A nanobody against a NUDIX domain-containing protein from Hyphomicrobiales

We begin with a nanobody that had no reliably predicted way of sitting on its target, a NUDIX domain-containing protein from Hyphomicrobiales.

The starting nanobody: QVQLVESGGGLVQAGGSLRLSCAASGFPLSIVDSYWYRQAPGKEREWVAAIRKYGGRTEYADSVKGRFTISRDNAKNTVYLQMNSLKPEDTAVYYCYVAAPSRYWGQGTQVTVSA

The target: MKTRIAGRKVVYSGYVTVSKNNILTGDREIEREIVDQADAAAILPFDPERKVATLVRLLRAPVLLRGLQEELLEAPAGVIDPGEGAAEAARRELLEETGLTPNRVEHVATVWSTPGVSTERVALYLATYSPDSRNGEGGGLDGENENITVVELPLATLADSRRILDMKTLTLVLAMRLRRPELFGAEAGTSNSTEG

Predicted structure:
């Protein structure tokens, strides 16, 4: 009755690696394709005094392929380096993508991103910053990363969940709303104008 | 399909220099982070240097800062490690590593620094 991977064959190696895996579960053997991915960290920085957050907008090829949109609004994120802690990776990615060094970093959860096909886990963080937290230039500012735009948005704007279509980012916005509801006033443009 | 081929290792006296190369095929190195790691006999593999995708920001382990330089030639799809002022403790097998969504390691090249 011990479930295990009994065999594994890599069938594609490019930007991603795909393997076919034989899984023994009970008296059954099944085959699954798995995308091998390194773990990642994501971090949503917010300024509680100005009630804003900093995000990135970037092109996502799978989203473009679906024809629904081209870019997503996302928390800064990236792959955890070998030997690097997840919180350390989150801070590094935040600095690289936005130029921010956060005042405080808080772990929210570590979750599977797409467990039906991928090995990736994502460590999720909230972080605070102030206007004086900039410690370097963001990655999109020097022109070498044309696919990333740094965006600072009011927290009330982020409260409209229909604007956030990336799961890790939506999770972090919702976590911030639960932990710091006082920072989310009326939702953007809705609370005083939609009810009679 | 993906290959990482290291070269440039060898025997060198302390204080000398070597340049390691990692030629990659299968995808452009400009869109992924690239790294050098090393492993001395009886020790765990340790990070040495990184060069980030796109703009090529570099980072170094404290033990090699100021002596080693990582660089990338996008036209040749090759990452380099220039190692100066070599010390006997730099003796190790040096590995090229690429952190795309998937992880790829080269086969390694031996660097030996004699006293």
């Amino acid at each position: 009755m011990k479930t295990r991977i009994a065999g594994r064959k890599v069938v594609y190696s490019g930007y991603v690696t795909v393997s076919k895996n034989n899984i023994l579960t009970g008296d059954r053997e099944i085959e699954r394709e798995i995308v091998d991915q390194a773990d990642a960290a994501a971090i949503l920085p917010f300024d509680p005094e100005r009630k804003v957050a900093t995000l990135v907008r970037l092109l996502r090829a799978p989203v473009l392929l679906r024809g629904l949109q081209e870019e997503l609004l996302e928390a800064p994120a990236g792959v955890i380096d070998p030997g690097e802690g997840a919180a350390e990776a989150a801070r590094r990615e935040l600095l690289e993508e936005t130029g921010l060094t956060p005042n405080r970093v808080e772990h929210v959860a570590t979750v599977w991103s797409t467990p039906g096909v991928s090995t990736e886990r994502v460590a999720l963080y909230l972080a605070t910053y102030s206007p004086d937290s900039r410690n370097g230039e963001g990655g999109g500012l020097d022109g070498e990363n044309e696919n990333i735009t740094v965006v600072e948005l009011p927290l009330a704007t982020l409260a409209d969940s229909r604007r956030i279509l990336d799961m890790k980012t939506l999770t972090l916005v919702l976590a911030m709303r639960l932990r710091r509801p006082e920072l989310f006033g009326a939702e953007a443009g809705t609370s005083n104008s939609t009810e009679g | 399909q993906v290959q990482l081929v290291e070269s440039g290792g060898g025997l060198v006296q302390a204080g000398g220099s070597l340049r390691l190369s990692c030629a990659a095929s299968g995808f452009p190195l400009s869109i992924v982070d690239s790294y050098w790691y090393r492993q001395a006999p009886g020790k765990e593999r340790e990070w040495v240097a990184a060069i980030r995708k796109y703009g090529g920001r570099t980072e170094y382990a404290d033990s090699v800062k100021g002596r080693f330089t990582i660089s990338r030639d996008n036209a040749k799809n090759t990452v380099y490690l220039q190692m100066n002022s070599l010390k006997p403790e730099d003796t190790a097998v040096y590995y090229c590593y690429v952190a795309a969504p998937s992880r790829y390691w080269g086969q390694g090249t031996q660097v030996t620094v004699s006293a």

All the structures and binding outcomes here were computed, and none was measured. Residues are numbered sequentially along each chain, with no antibody numbering scheme. Each trial made substitutions in the best nanobody so far, which we will call the template.

1. The first trial put tryptophan in place of Phe27 and aspartate in place of Tyr35 in the CDR1 loop, phenylalanine in place of Tyr54 in CDR2, and arginine in place of Tyr97 in CDR3. Together they hurt predicted binding. Neither version could be placed reliably on the target, so no contacts explained the loss. The starting design remained the template.

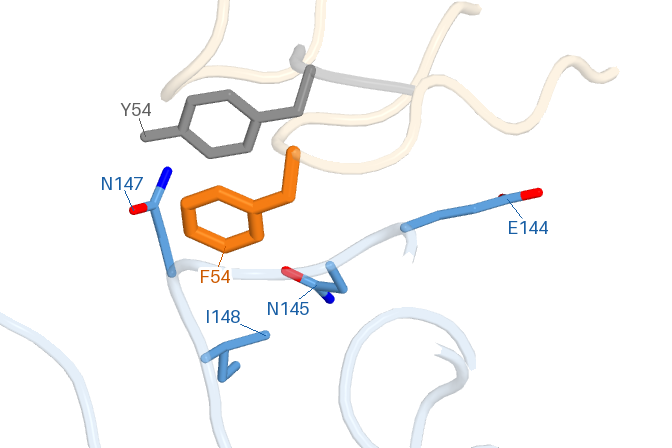
Phenylalanine in place of Tyr54 near target Glu144, Asn145 and Ile148, with the old side chain gray, the new one orange and target residues blue. Here and below, any dashes link polar atoms that lie close in one sampled model; the text follows the consensus of the predictions, so the two can differ.

2. Next came arginine in place of Tyr54 in CDR2 and, in CDR3, arginine in place of Pro101, glycine in place of Ser102 and histidine in place of Arg103. The computed verdict was that binding worsened, and the set was dropped. Losing proline and adding glycine may have loosened the loop, but there was no trustworthy pose to check.

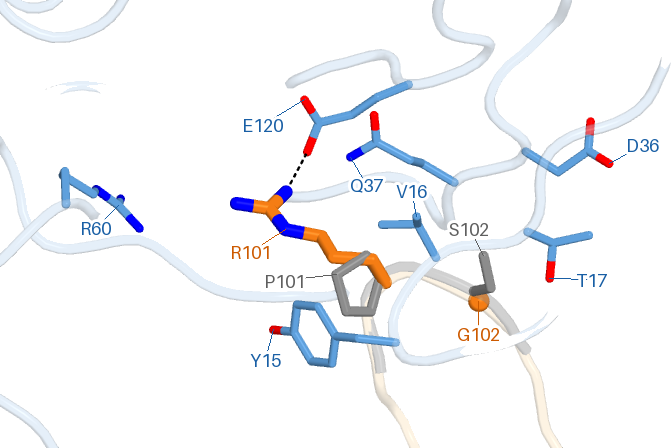
Arginine in place of Pro101 and glycine in place of Ser102, with target Tyr15, Val16, Thr17 and Asp36.

3. CDR2 received tyrosine in place of Arg52 and asparagine in place of Arg57. This seemed to leave predicted affinity lower, so the template stood. The pose was still unsettled, and we can only guess that removing two positive charges mattered.

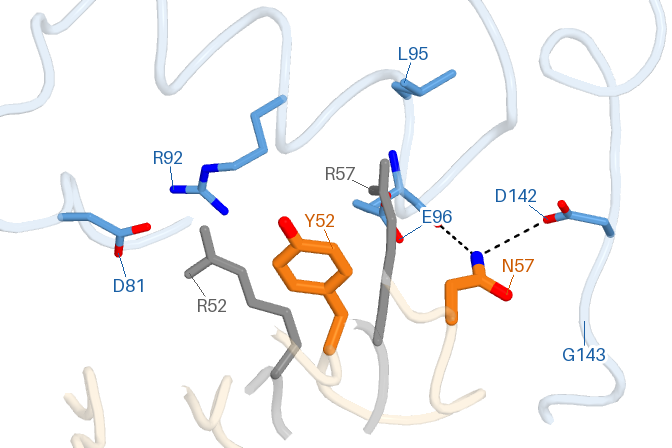
Tyrosine in place of Arg52 and asparagine in place of Arg57, with target Asp81, Arg92 and Glu96.

4. Phenylalanine in place of Tyr54, now alone, appeared neutral for modelled binding and was not kept. Removing this CDR2 hydroxyl left the nanobody's placement uncertain.

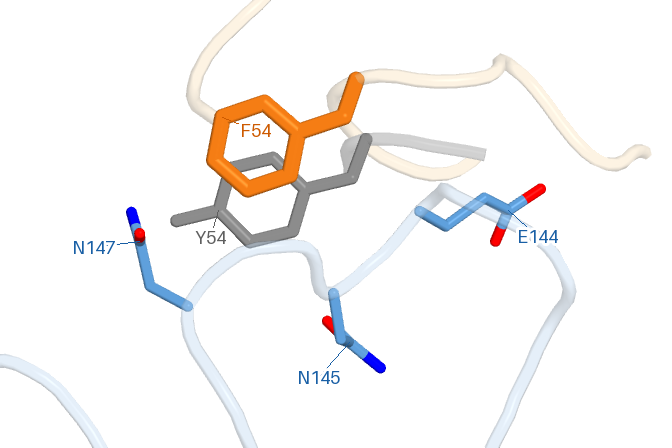
Phenylalanine in place of Tyr54, with target Glu144, Asn145 and Asn147.

5. Phenylalanine in place of Ala100, in CDR3, was neutral for predicted binding. The added aromatic ring gave the nanobody no definite seat, and the template was unchanged.

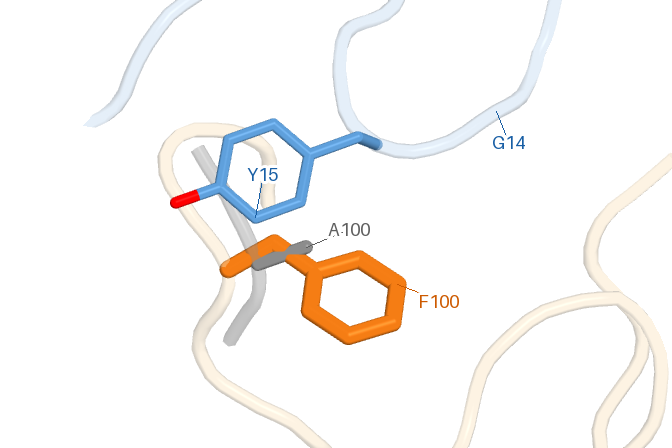
Phenylalanine in place of Ala100, with target Gly14 and Tyr15.

6. This trial paired arginine in place of Tyr54, in CDR2, with lysine in place of Tyr104, in CDR3. Computed binding improved, and a credible pose emerged. Arg54 hydrogen-bonded to the backbone of target Glu96 and lay against Glu97 and Ile148, in an acidic neighborhood that plausibly suited its positive charge. Lys104 hydrogen-bonded to target Ser13, Thr17 and the Gly14 backbone. Neither substitution was tested alone, so the credit went to the pair, and both entered the template.

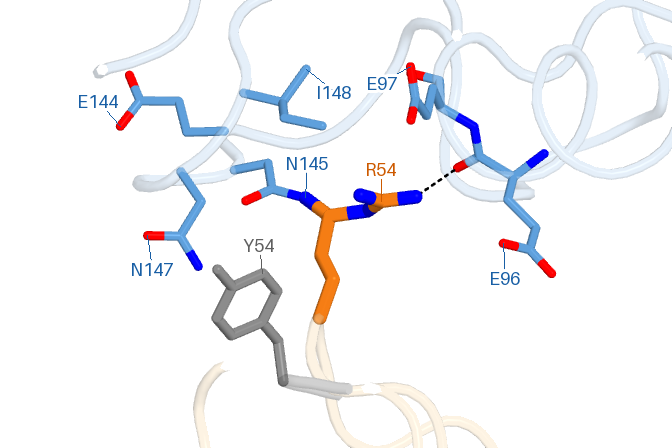
Arginine in place of Tyr54, with target Glu96, Glu97 and Ile148.

7. Isoleucine in place of Arg52, in CDR2, came with threonine in place of Ser102, in CDR3. Expected affinity seemed to fall a long way. Arg52 had formed a salt bridge with target Glu96, while Ser102 had rested on target Val16 and Thr17 and hydrogen-bonded to the backbones of Thr17 and Asp36. The variant had no dependable pose and was discarded. Isoleucine cannot make a salt bridge, a likely cost, though threonine may have contributed.

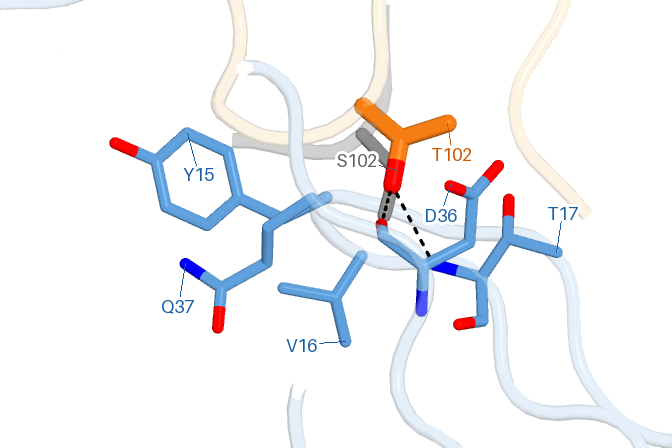
Threonine in place of Ser102, with target Val16, Thr17 and Asp36.

8. Arginine in place of Gly55, in CDR2, appeared neutral in the predictions. Glycine had made no lasting contact, whereas arginine formed a salt bridge with target Glu137, hydrogen-bonded to the Gly138 backbone and touched Leu141. However, the nanobody's Arg57 lost its salt bridge to target Glu96, perhaps cancelling the gain. The template kept glycine.

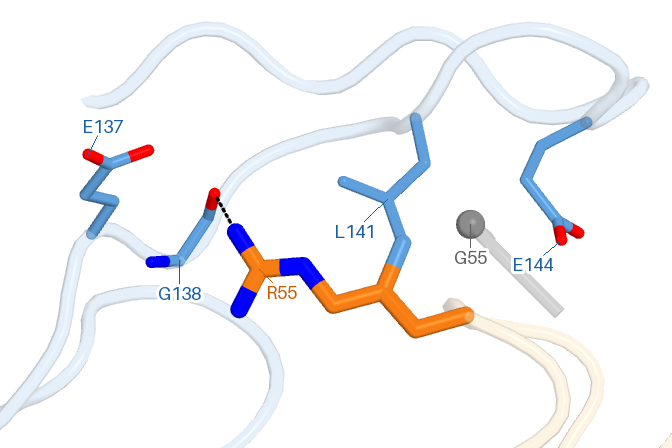
Arginine in place of Gly55, with target Glu137, Gly138 and Leu141.

9. Methionine in place of Tyr35, in CDR1, helped predicted binding greatly and joined the template. Tyrosine had both touched and hydrogen-bonded to target Asp81, and methionine kept only the packing. Elsewhere in the nanobody, Phe27 lost contact with target Tyr15, Arg57 lost its bridge to target Glu96, and Asp33 came near the like charge of target Asp81. These contacts did not explain the gain. Possibly the slimmer, flexible side chain simply fitted better.

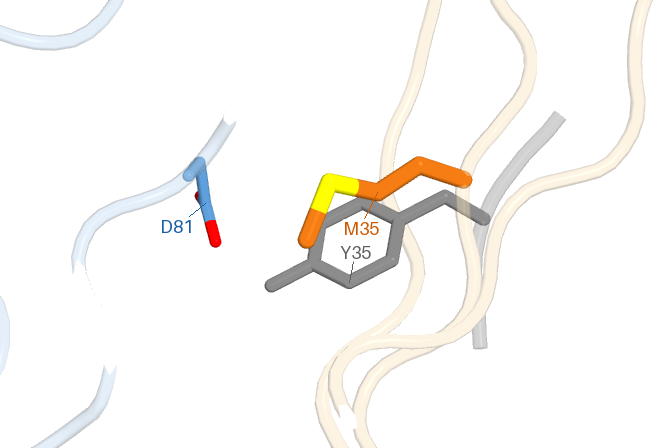
Methionine in place of Tyr35, with target Asp81.

10. For phenylalanine in place of Asp33, in CDR1, the computed verdict was much worse binding. Aspartate had sat near the target's acidic Asp81, Glu93 and Glu96, but it had also formed a salt bridge with Arg92. With phenylalanine, the pose became unreliable. The bridge may have outweighed the repulsion, or a bulky nonpolar ring may have fitted badly among these charges. Asp33 stayed.

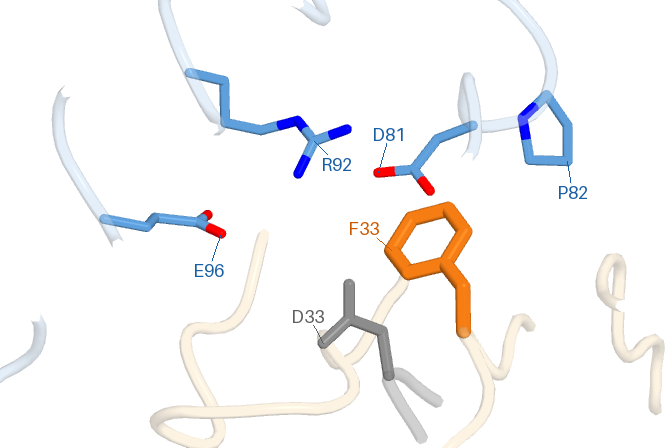
Phenylalanine in place of Asp33, with target Asp81, Arg92 and Glu96.

11. Tyrosine in place of Arg52, alone this time, seemed to leave modelled affinity lower. This CDR2 arginine had bridged to target Asp81 and Glu96, despite the nearby positive charge of target Arg92. Tyrosine preserved the packing against Arg92 and Glu96 but lost the bridges, and a new hydrogen bond from the nanobody's Tyr97 to target Asp81 apparently could not compensate. The template kept arginine.

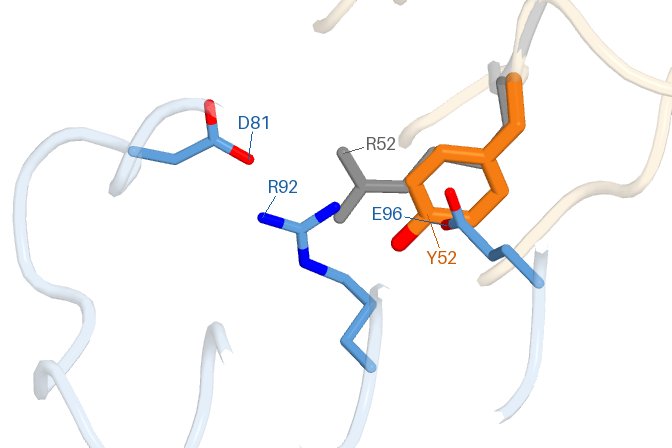
Tyrosine in place of Arg52, with target Asp81, Arg92 and Glu96.

12. In CDR3, threonine in place of Ser102 and tyrosine in place of Lys104 appeared to compromise predicted binding and were not adopted. Threonine kept serine's contacts with target Val16, Thr17 and Asp36, and tyrosine kept lysine's with Ser13, Gly14 and Thr17. The nanobody's Arg54 even gained salt bridges to target Glu93 and Glu96. Its Val2, however, lost a backbone hydrogen bond with target Ser13. That may have mattered, but the contacts gave no clear explanation.

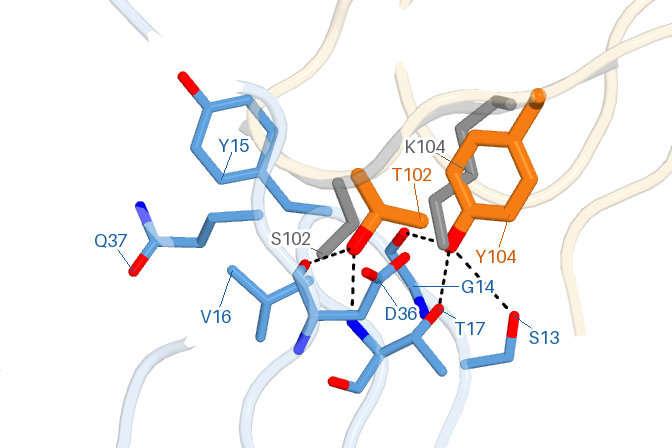
Threonine in place of Ser102 and tyrosine in place of Lys104, with target Ser13, Gly14, Thr17 and Asp36.

13. Here CDR1 took serine in place of Asp33 and tyrosine in place of Met35, while CDR3 took leucine in place of Pro101 and tyrosine in place of Lys104. The combination hurt predicted binding badly, and the template stood. Ser33 lost the bridge to target Arg92, while Tyr35 regained its hydrogen bond to target Asp81. Leu101 added a backbone hydrogen bond with target Tyr15 and contact with Val16, and Tyr104 no longer hydrogen-bonded to target Ser13. Earlier trials made positions 33 and 35 reasonable suspects, although nothing here was isolated.

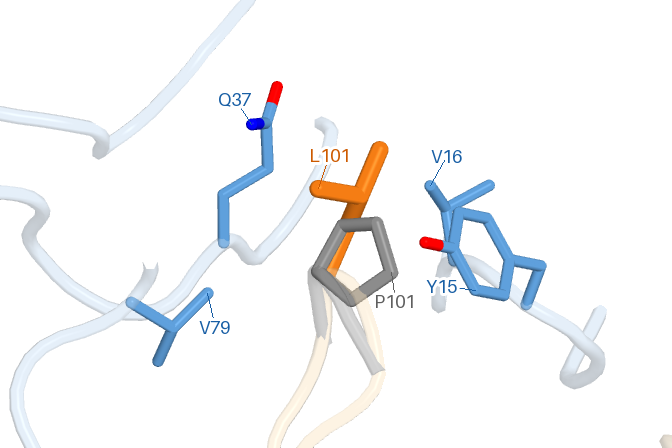
Leucine in place of Pro101, with target Tyr15, Val16, Gln37 and Val79.

14. Lysine in place of Gly55, in CDR2, accompanied three CDR3 substitutions: methionine in place of Tyr97, alanine in place of Ser102 and histidine in place of Arg103. The computed verdict was improved binding, and all four entered the template. Lys55 reached target Asp142, and Met97 lay against target Pro82 as tyrosine had. Ala102 gave up serine's hydrogen bonds and only grazed the target. His103 kept arginine's contact with target Ala38, added packing against Asp81 and Pro82, and hydrogen-bonded to the Ile80 backbone. That broader fit may have helped, but the gain belonged to the set.

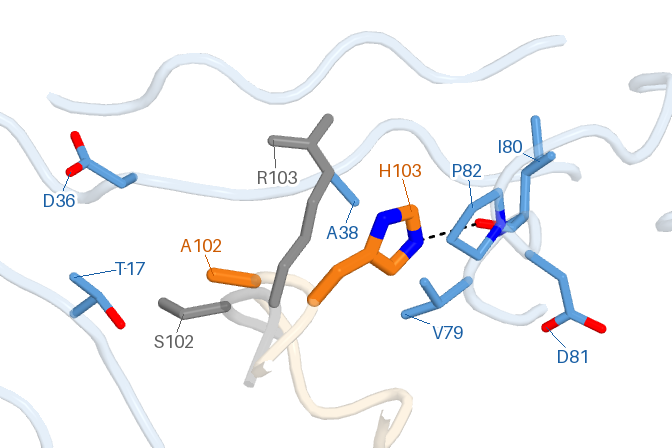
Histidine in place of Arg103 and alanine in place of Ser102, with target Thr17, Ala38, Ile80, Asp81 and Pro82.

15. Tryptophan in place of Arg52, in CDR2, seemed to leave predicted affinity far lower and was rejected. Like tyrosine, it lay against target Arg92 and Glu96 but gave up the salt bridges to Asp81 and Glu96. The nanobody's Glu59 was no longer close to the like charge of target Glu96, but that relief was apparently not enough. This suggested that position 52 needed charge as well as packing.

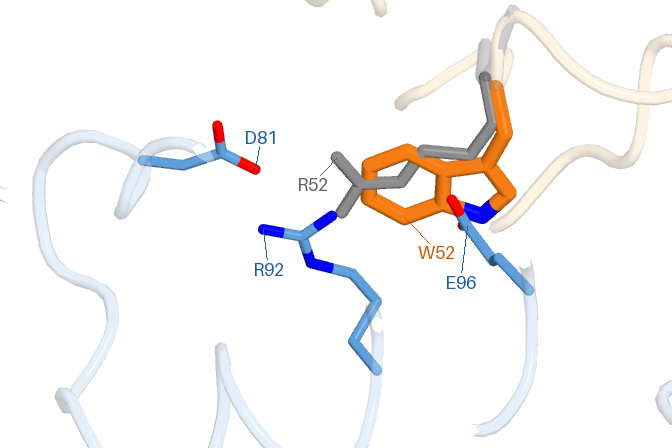
Tryptophan in place of Arg52, with target Asp81, Arg92 and Glu96.

16. This trial spanned all three loops, with glycine in place of Phe27, tryptophan in place of Arg52, leucine in place of Pro101 and aspartate in place of His103. It appeared to compromise modelled binding severely, and the template stood. Phe27 and Pro101 had both rested on target Tyr15, and His103 on target Asp81 and Pro82, but no convincing pose remained. Trp52 had already been costly alone, and an aspartate near target Asp81 may have added repulsion.

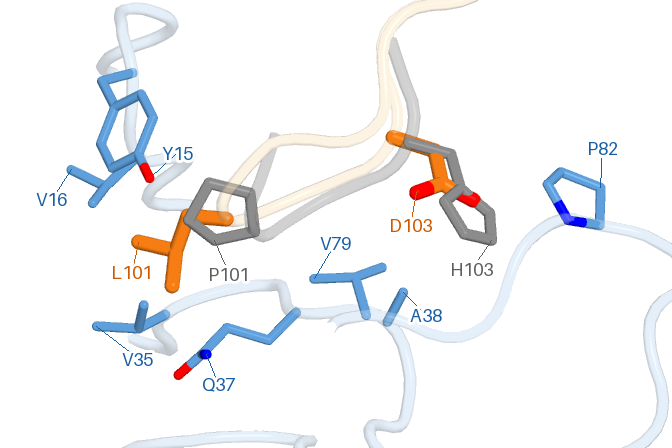
Leucine in place of Pro101 and aspartate in place of His103, laid onto the template's pose, with target Tyr15, Ala38 and Pro82.

The best design overall came from trial 14. It carried Met35, Arg54, Lys55, Met97, Ala102, His103 and Lys104, had a confidently modelled interface, and was predicted to bind far better than the starting nanobody.

Its sequence: QVQLVESGGGLVQAGGSLRLSCAASGFPLSIVDSMWYRQAPGKEREWVAAIRKRKGRTEYADSVKGRFTISRDNAKNTVYLQMNSLKPEDTAVYYCMVAAPAHKWGQGTQVTVSA

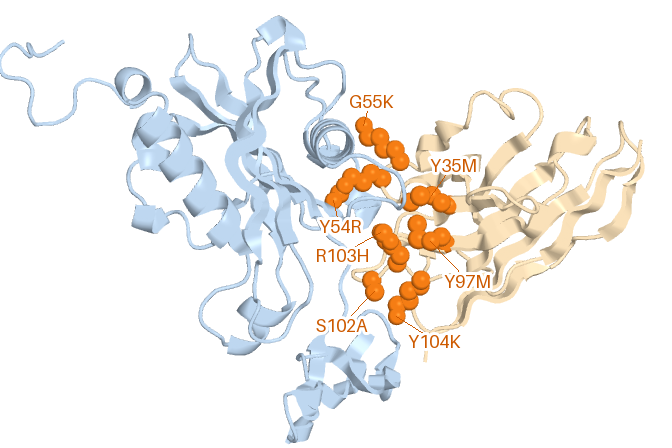
The whole final complex, with the target pale blue, the nanobody pale orange and the side chains that differ from the start as orange spheres.

So what did this target want? At its charged patch, the predictions favored complementary charges: the binder's Arg52 facing target Asp81 and Glu96, and its Asp33 facing target Arg92. They also strongly favored flexible methionine over tyrosine at binder position 35, against target Asp81. These three preferences had the firmest support, because each was tested by a single substitution.

The other preferences emerged in combinations. The predictions favored designs with Arg54 and Lys55 beside the target's acidic Glu97 and Asp142, Lys104 donating hydrogen bonds to target Ser13, Gly14 and Thr17, and His103 fitted against the target stretch from Ile80 to Pro82. Largely nonpolar packing completed the modelled interface, with the binder's Phe27, Ile31, Ala100 and Pro101 around target Tyr15, and its Tyr37, Met97 and Trp105 around target Pro82.

The predictions argued against aromatic rings at binder positions 33, 35 and 52. They also warned against judging a substitution by its new contacts alone, since some variants added salt bridges without benefit, while the one large predicted gain came with the loss of a hydrogen bond.